# Reading substitutions at a nanobody interface

The starting design is a nanobody set against a helix and neighbouring strands of a DUF503 domain-containing protein from Proteinivorax. All structures and outcomes here are in silico predictions, with binding judged by how a model scores the interface.

Target: MRVLYLEMDFKIYQCESLKVKRNISNSLAEKLRNKFNVSVAQKHFPNQKNKFMLGICSVSINLQQLDKLRQRIVNYIDNSEHEIEVDAIHHEIL

Starting nanobody: EVQLVESGGGLVQAGGSLRLSCVASGIESFDGMLAWYRQPPGNERDWVATIGNRIIEYADSVKGRFTVSRDNAKNTLYLQMNSLEPEDTATYYCWDFDRDIWGQGTLVTVSS

A model of the two together, with the target as the first chain:
């Protein structure tokens, strides 16, 4: 069994509200779970109103399926919320 | 119909640079998510870099040394490879995510 771990750091353009940030993060996490059937964790930083992190994981016996899933997720994010930036992406296949 | 053709590969000394090109023909636009992969001799194809509308991502092994870019007017994807190491020796392929098509590849050999 192999595991994909994909981690993304987000910045929301001109966001000064923790509530708005959490709503965007929650919405994105829910959409990812529903579209890709992945596990998603959210991380927030108390002193940063415009940044959050998502950790995403999935399991498969097929490395190529995990790489393709990663690319589908990256493509989805690239085309989804127009007021977010992706500051960093990191992944591992374990 | 739609074809991707890589070029710019060759033999280069360690520490050297190469610029790869991937030209698309038979399409109206080459503007979706695109990627470079490489296949070292005797190994599986490895991901190198992805360029989308707002996301650019690199494999850890090439970060800081390689730069992916595109010229939409020429339907061309580029990979600038600097500070080349023998471990970068591979056949390099471009990949179009939306169409799920690959080029034929261009060979890069880095000698020490």
């Amino acid at each position: 069994m192999r595991v994909l771990y994909l981690e993304m750091d987000f910045k929301i353009y001109q966001c000064e509200s923790l509530k708005v940030k959490r709503n965007i993060s929650n919405s994105l996490a829910e959409k990812l779970r529903n579209k890709f059937n992945v596990s998603v964790a959210q991380k927030h930083f108390p002193n940063q109103k415009n940044k959050f992190m998502l950790g995403i994981c999935s399991v498969s016996i097929n490395l190529q399926q995990l790489d393709k899933l990663r690319q589908r997720i990256v493509n989805y994010i690239d085309n989804s919320e127009h007021e977010i930036e992706v500051d960093a992406i990191h992944h591992e296949i374990l | 119909e739609v074809q991707l053709v890589e070029s710019g590969g060759g033999l280069v000394q360690a520490g050297g640079s190469l610029r790869l090109s991937c030209v698309a023909s038979g399409i109206e636009s080459f503007d979706g998510m695109l990627a470079w992969y490489r296949q070292p001799p005797g190994n599986e194809r490895d991901w190198v870099a992805t360029i989308g509308n707002r996301i650019i991502e690199y494999a850890d092994s090439v970060k800081g040394r390689f730069t992916v870019s595109r010229d939409n007017a020429k339907n061309t994807l580029y990979l600038q490879m600097n500070s080349l190491e023998p471990e970068d020796t591979a056949t390099y392929y471009c990949w179009d995510f939306d169409r799920d098509i690959w080029g034929q590849g261009t060979l890069v050999t880095v000698s020490s």

Numbering is sequential along each chain, not an antibody scheme. The binder's CDR2 gathers around target Asp78, with Ile55 against a hydrophobic patch and Glu57 paired with target Arg70. Binder Met33, Trp95 and Phe97 rest on the helix around target Gln71, supported by framework Tyr37 and Trp47. Every substitution is in the binder, and each design is compared with the parent sequence, the best so far.

## Design 1

Q: What does Asn53Val + Arg54Gly + Phe97Tyr do?

A: Predicted binding is greatly reduced, with no reliable pose. Valine cannot reproduce Asn53's hydrogen bond to target Asn79, glycine removes Arg54's reach to the target backbone, and tyrosine adds a hydroxyl beside the helix. Their effects cannot be separated.

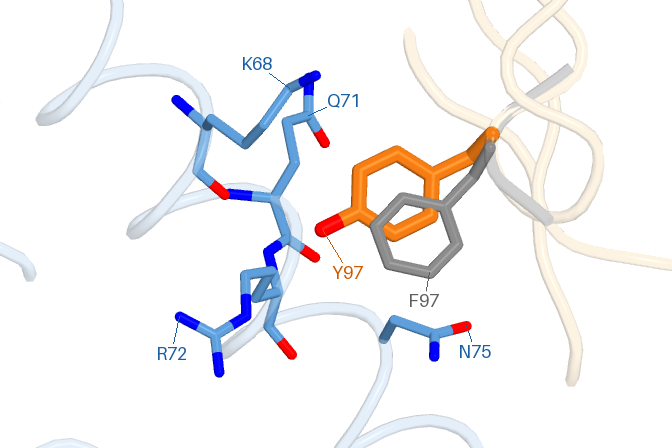
Phe97Tyr overlaid on the parent's pose near target Gln71, Arg72 and Asn75, with the old side chain gray, the new orange and target residues blue. The close-ups each come from a single predicted structure, whose polar contacts are dashed; the text goes by what most predictions agree on, which may be fewer bonds.

## Design 2

Q: How does Gly52Arg + Asn53Tyr fare?

A: It ranks far worse, and the model cannot place it confidently. Gly52 only grazes target Asp78, but two large side chains may crowd this part of the loop.

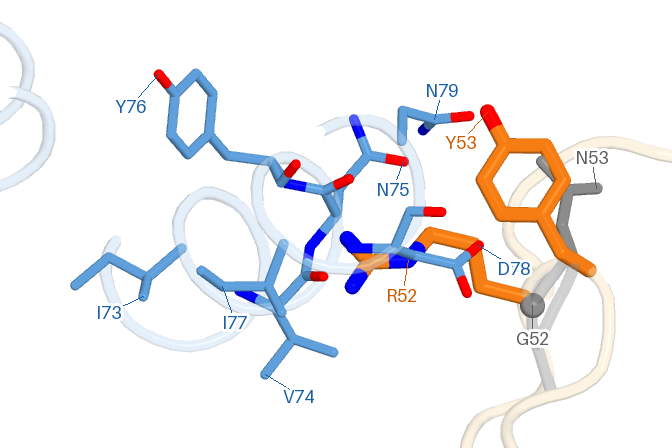
Gly52Arg + Asn53Tyr overlaid on the parent's pose near target Asp78 and Asn79.

## Design 3

Q: What follows from Gly52Thr + Asn53Val + Phe97Gln?

A: The predicted effect is strongly negative, leaving the pose uncertain. Branched residues may fit poorly beside target Asp78, while glutamine gives up the ring lying on target Gln71, Arg72 and Asn75.

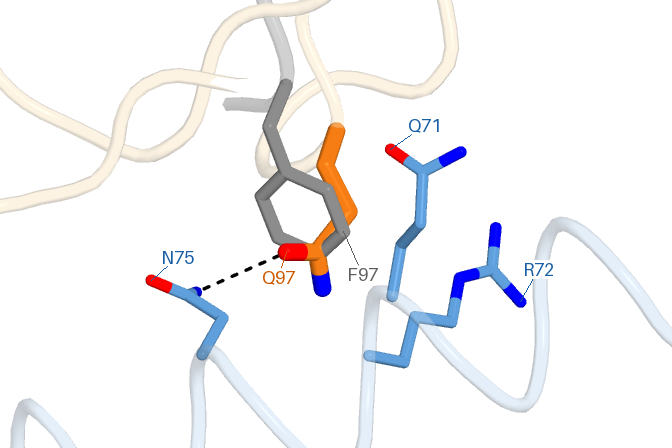
Phe97Gln with target Gln71, Arg72 and Asn75.

## Design 4

Q: How does Thr50Ala + Ile55Leu compare?

A: It is far inferior by the score and lacks a dependable pose. Thr50 hardly meets target Gln71, whereas Ile55 touches target Val74, Ile77, Asp78, Val86 and Ile89. Leucine's different branching may spoil that fit, though it is not tested alone.

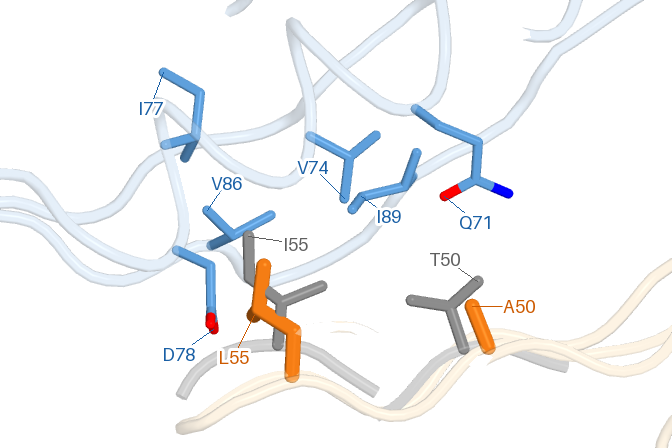
Thr50Ala + Ile55Leu with target Gln71, Val74, Ile77 and Val86.

## Design 5

Q: What is the effect of Glu57Ser?

A: Predicted binding is improved, and this becomes the parent sequence. Serine loses the salt bridge to target Arg70 but still touches target Ile89. Binder Tyr37 gains packing on target Asp67, and Arg54 a hydrogen bond to the backbone of target Ile77. The smaller residue may let the binder settle more closely, outweighing the lost charge pair.

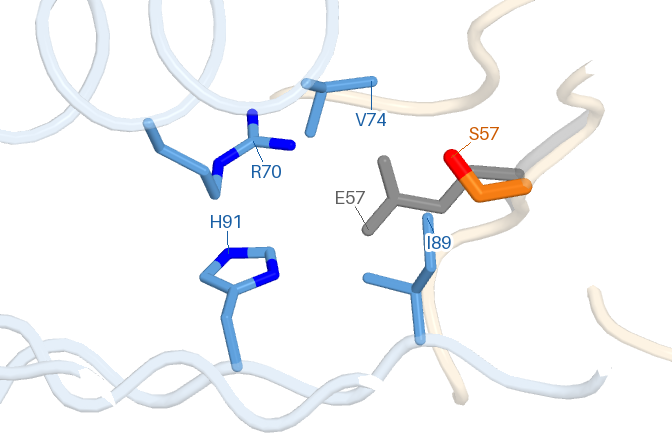
Glu57Ser with target Arg70 and Ile89.

## Design 6

Q: Where does Arg54Tyr + Ile55Leu + Phe97Tyr rank?

A: Far worse, with no trustworthy pose. Arg54 hydrogen-bonds to the backbone of target Ile77, Asp78, Ser80, His82 and Ile84, which tyrosine's lone hydroxyl is unlikely to match. Two packing residues also change, so the cause stays open.

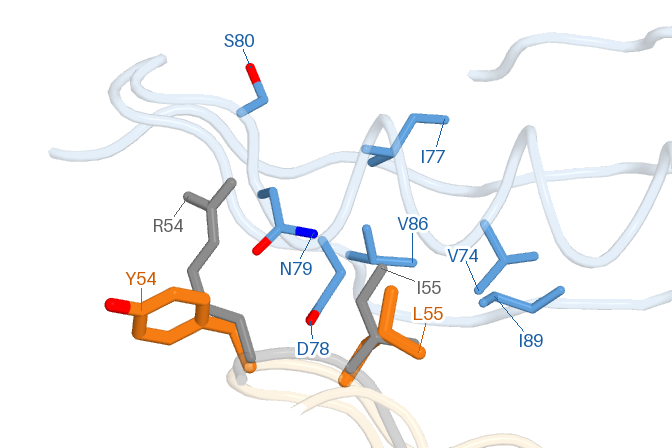
Arg54Tyr + Ile55Leu with target Val74, Ile77, Asp78 and Ser80.

## Design 7

Q: What does Met33Leu + Gly52Ala bring?

A: The predicted effect is positive, and both are carried forward. Leu33 keeps contact with target Val74 and Asn75 but leaves Gln71. Ala52 now rests on target Asp78, and binder Asn53 moves its hydrogen bond from target Asn79 to Asp78. A methyl may fill a gap too small for arginine or threonine, although either substitution could supply the gain.

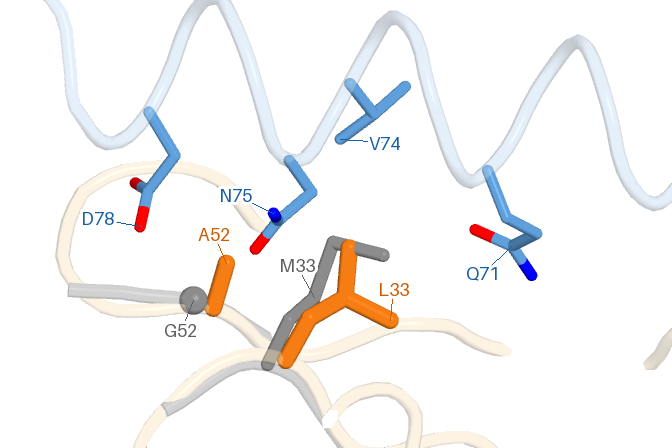
Met33Leu + Gly52Ala with target Val74, Asn75 and Asp78.

## Design 8

Q: How does Phe30Trp + Asn53Lys + Arg54Lys fare?

A: It is superior by the score and becomes the parent sequence. Position 30 has no stable target contact before or after. Both lysines keep main-chain hydrogen bonds to target Asp78, and Lys54 also packs against it and bonds to its backbone. Asn53's side-chain bond and most of Arg54's network disappear, so the contacts do not explain the gain. Extra positive charge near the aspartate might help.

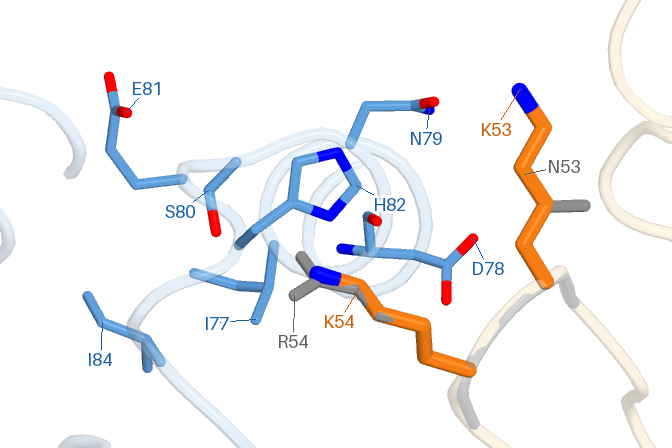
Asn53Lys + Arg54Lys with target Asp78, Ser80 and Ile84.

## Design 9

Q: What happens with Thr50Leu?

A: Predicted binding is reduced. In this parent, Thr50 hydrogen-bonds to target Gln71. Leucine trades that bond for packing on target Val74, and binder Lys54 loses its bond to the backbone of target Asp78. A small polar residue seems to suit this site better.

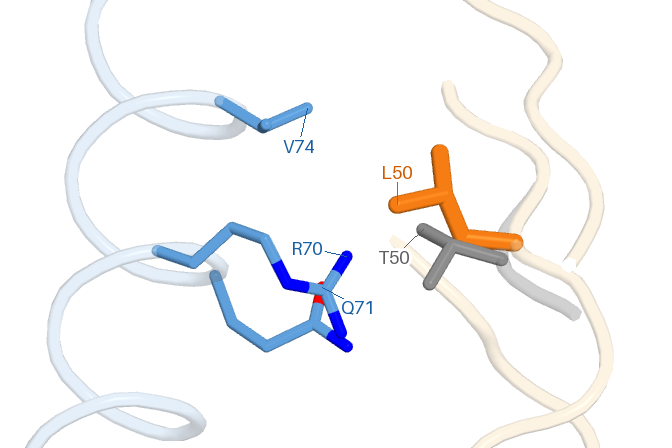
Thr50Leu with target Gln71 and Val74.

## Design 10

Q: How does Thr50Glu + Ile55Leu compare?

A: It ranks far worse. Glu50 exchanges the bond to target Gln71 for a salt bridge with target Arg70, on which binder Trp47 no longer packs. Leu55 touches only target Val86, losing Val74, Ile77 and Asp78. The new charge pair apparently cannot repay these losses.

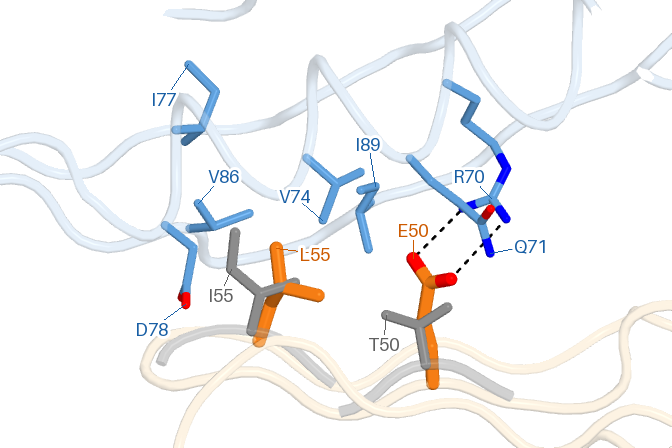
Thr50Glu + Ile55Leu with target Arg70, Gln71, Val74 and Val86.

## Design 11

Q: What follows from Leu33Val + Lys53Asn + Lys54Asn?

A: The predicted effect is strongly negative, and no convincing pose emerges. Valine may be too short to cover target Val74 and Asn75, and the asparagines remove two positive charges near target Asp78. Asn53 is present in earlier parents, making it a less likely cause by itself.

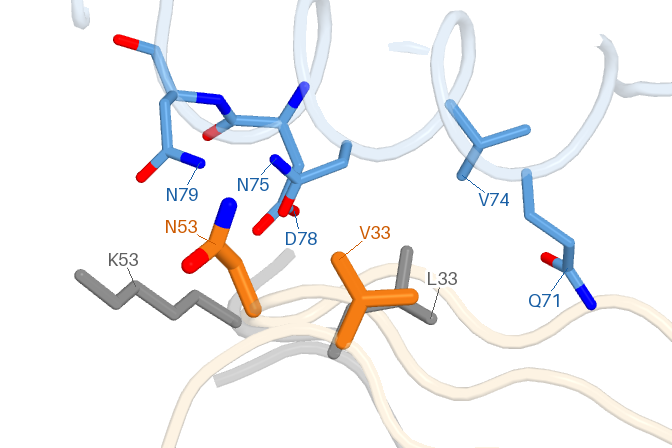
Leu33Val + Lys53Asn overlaid on the parent's pose near target Val74, Asn75 and Asp78.

## Design 12

Q: What does Ile55Tyr + Phe97Ile do?

A: Predicted binding is greatly reduced, and the pose shifts. Tyr55 keeps target Val74 and Asp78 but loses Ile77 and Val86. Ile97 keeps target Gln71, exchanging Arg72 and Asn75 for Lys68. Binder Ala52 and Lys53 lose their hold on target Asp78, suggesting that CDR2 is unseated.

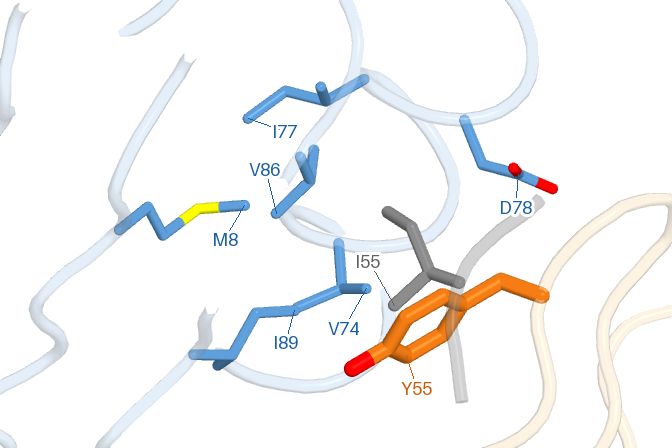
Ile55Tyr with target Val74, Ile77, Asp78 and Val86.

## Design 13

Q: Where does Leu33Met + Lys53Tyr + Lys54Arg rank?

A: It is far inferior by the score, with an unresolved pose. Met33 and Arg54 restore starting residues, so suspicion falls on a bulky ring beside target Asp78. Tyr53 also appears in design 2, but never alone.

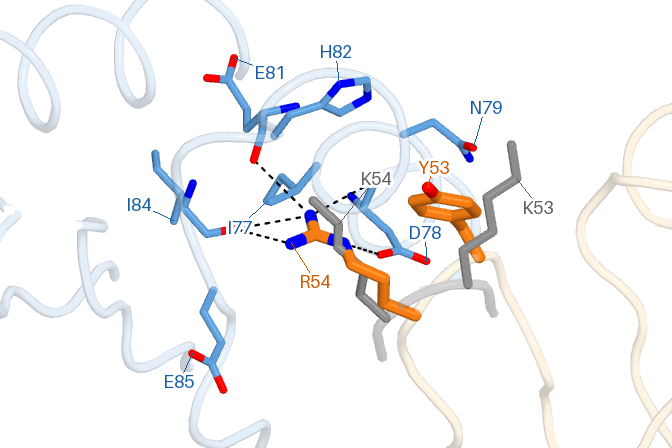
Lys53Tyr + Lys54Arg with target Asp78, Asn79 and Ile84.

## Design 14

Q: What is the effect of Ala35Phe?

A: Predicted binding is sharply reduced, and the model finds no secure placement. Ala35 only brushes target Gln71. That light contact need not mean spare room, and a phenyl ring probably clashes with the helix or neighbouring binder residues.

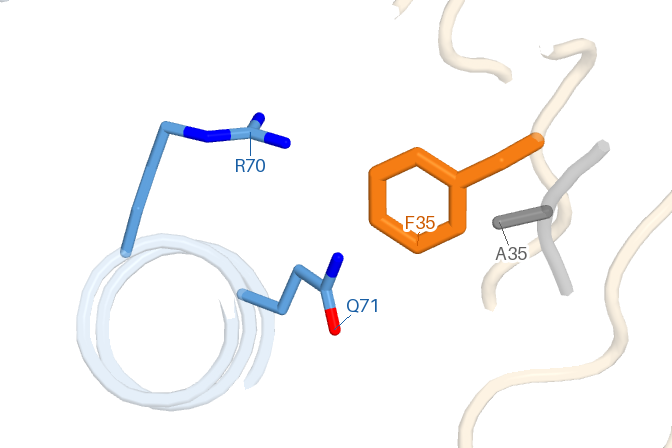
Ala35Phe with target Arg70 and Gln71.

## Design 15

Q: What happens with Phe97Ile alone?

A: It ranks far worse. Isoleucine again touches target Lys68 and Gln71 instead of spanning Gln71, Arg72 and Asn75. Binder Leu33 moves from target Val74 to Gln71 and Arg72, while Ala52 loses target Asp78 and Ile55 loses target Ile77. The flat ring appears to keep the wider interface aligned. This substitution could account for much of design 12's decline.

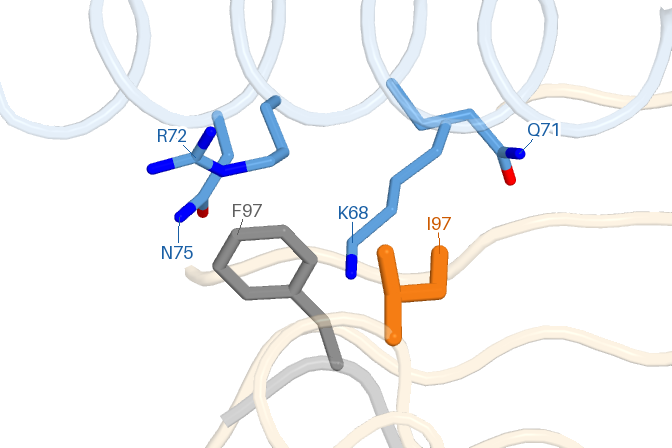
Phe97Ile with target Lys68, Gln71, Arg72 and Asn75.

## Design 16

Q: How does Lys53Asp + Phe97Gly + Asp100Thr fare?

A: The predicted effect is strongly negative, without a credible pose. Asp53 may repel target Asp78, glycine removes the ring from the helix, and threonine cannot keep Asp100's salt bridge to target Lys68. Any of these could contribute.

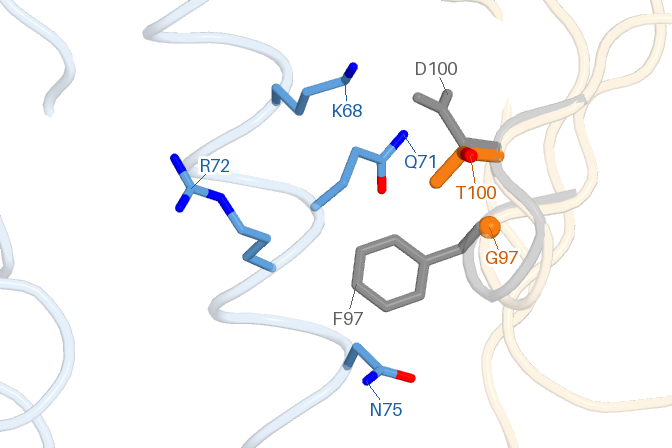
Phe97Gly + Asp100Thr overlaid on the parent's pose near target Lys68, Gln71 and Arg72.

## Design 17

Q: What does Leu33Ser + Ile55Phe + Phe97Glu bring?

A: Predicted binding is much reduced, and the pose is uncertain. Serine and glutamate put polar groups where hydrophobic side chains lie on the target helix, while phenylalanine may be too broad for the patch around target Val74 and Val86.

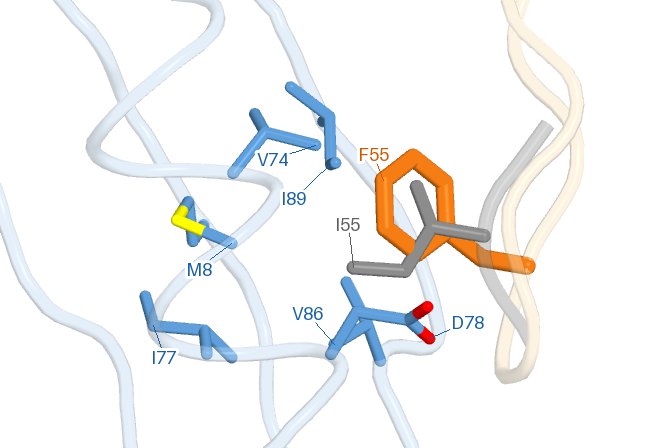
Ile55Phe with target Val74, Ile77 and Val86.

## The resulting nanobody

Design 8 is the best overall, ranking far better than the start with a confidently predicted interface. It carries Phe30Trp + Met33Leu + Gly52Ala + Asn53Lys + Arg54Lys + Glu57Ser.

Final sequence: EVQLVESGGGLVQAGGSLRLSCVASGIESWDGLLAWYRQPPGNERDWVATIAKKIISYADSVKGRFTVSRDNAKNTLYLQMNSLEPEDTATYYCWDFDRDIWGQGTLVTVSS

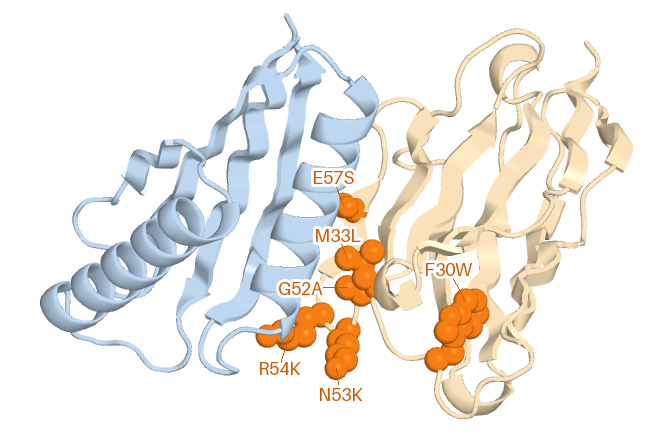
The final complex, with the target pale blue, the binder pale orange and side chains that differ from the start as orange spheres.

## What this target wants

The predictions favor close packing along the target helix: binder Phe97 across target Gln71, Arg72 and Asn75, and leucine at 33 on target Val74 and Asn75. They favor isoleucine at 55 against target Val74, Ile77 and Val86, although its replacements all come with other substitutions.

Around target Asp78, the preferred loop has alanine at 52, lysines at 53 and 54, and main-chain hydrogen bonds from positions 53 to 55. Small side chains suit binder positions 35, 50 and 57, with Thr50 bonding to target Gln71.

The modelled interface also rests on binder Tyr37 at target Asp67 and Gln71, Glu44 at target Gln64, Trp47 at target Arg70 and His91, Trp95 at target Gln71, and Asp100 at target Lys68. None of these is tested alone.

The predictions argue against bulk at binder position 35, leucine at 50 and replacing Phe97, and more tentatively against large residues at 52, tyrosine at 53 or reshaping Ile55. A salt bridge to target Arg70 appears dispensable and not worth sacrificing packing for.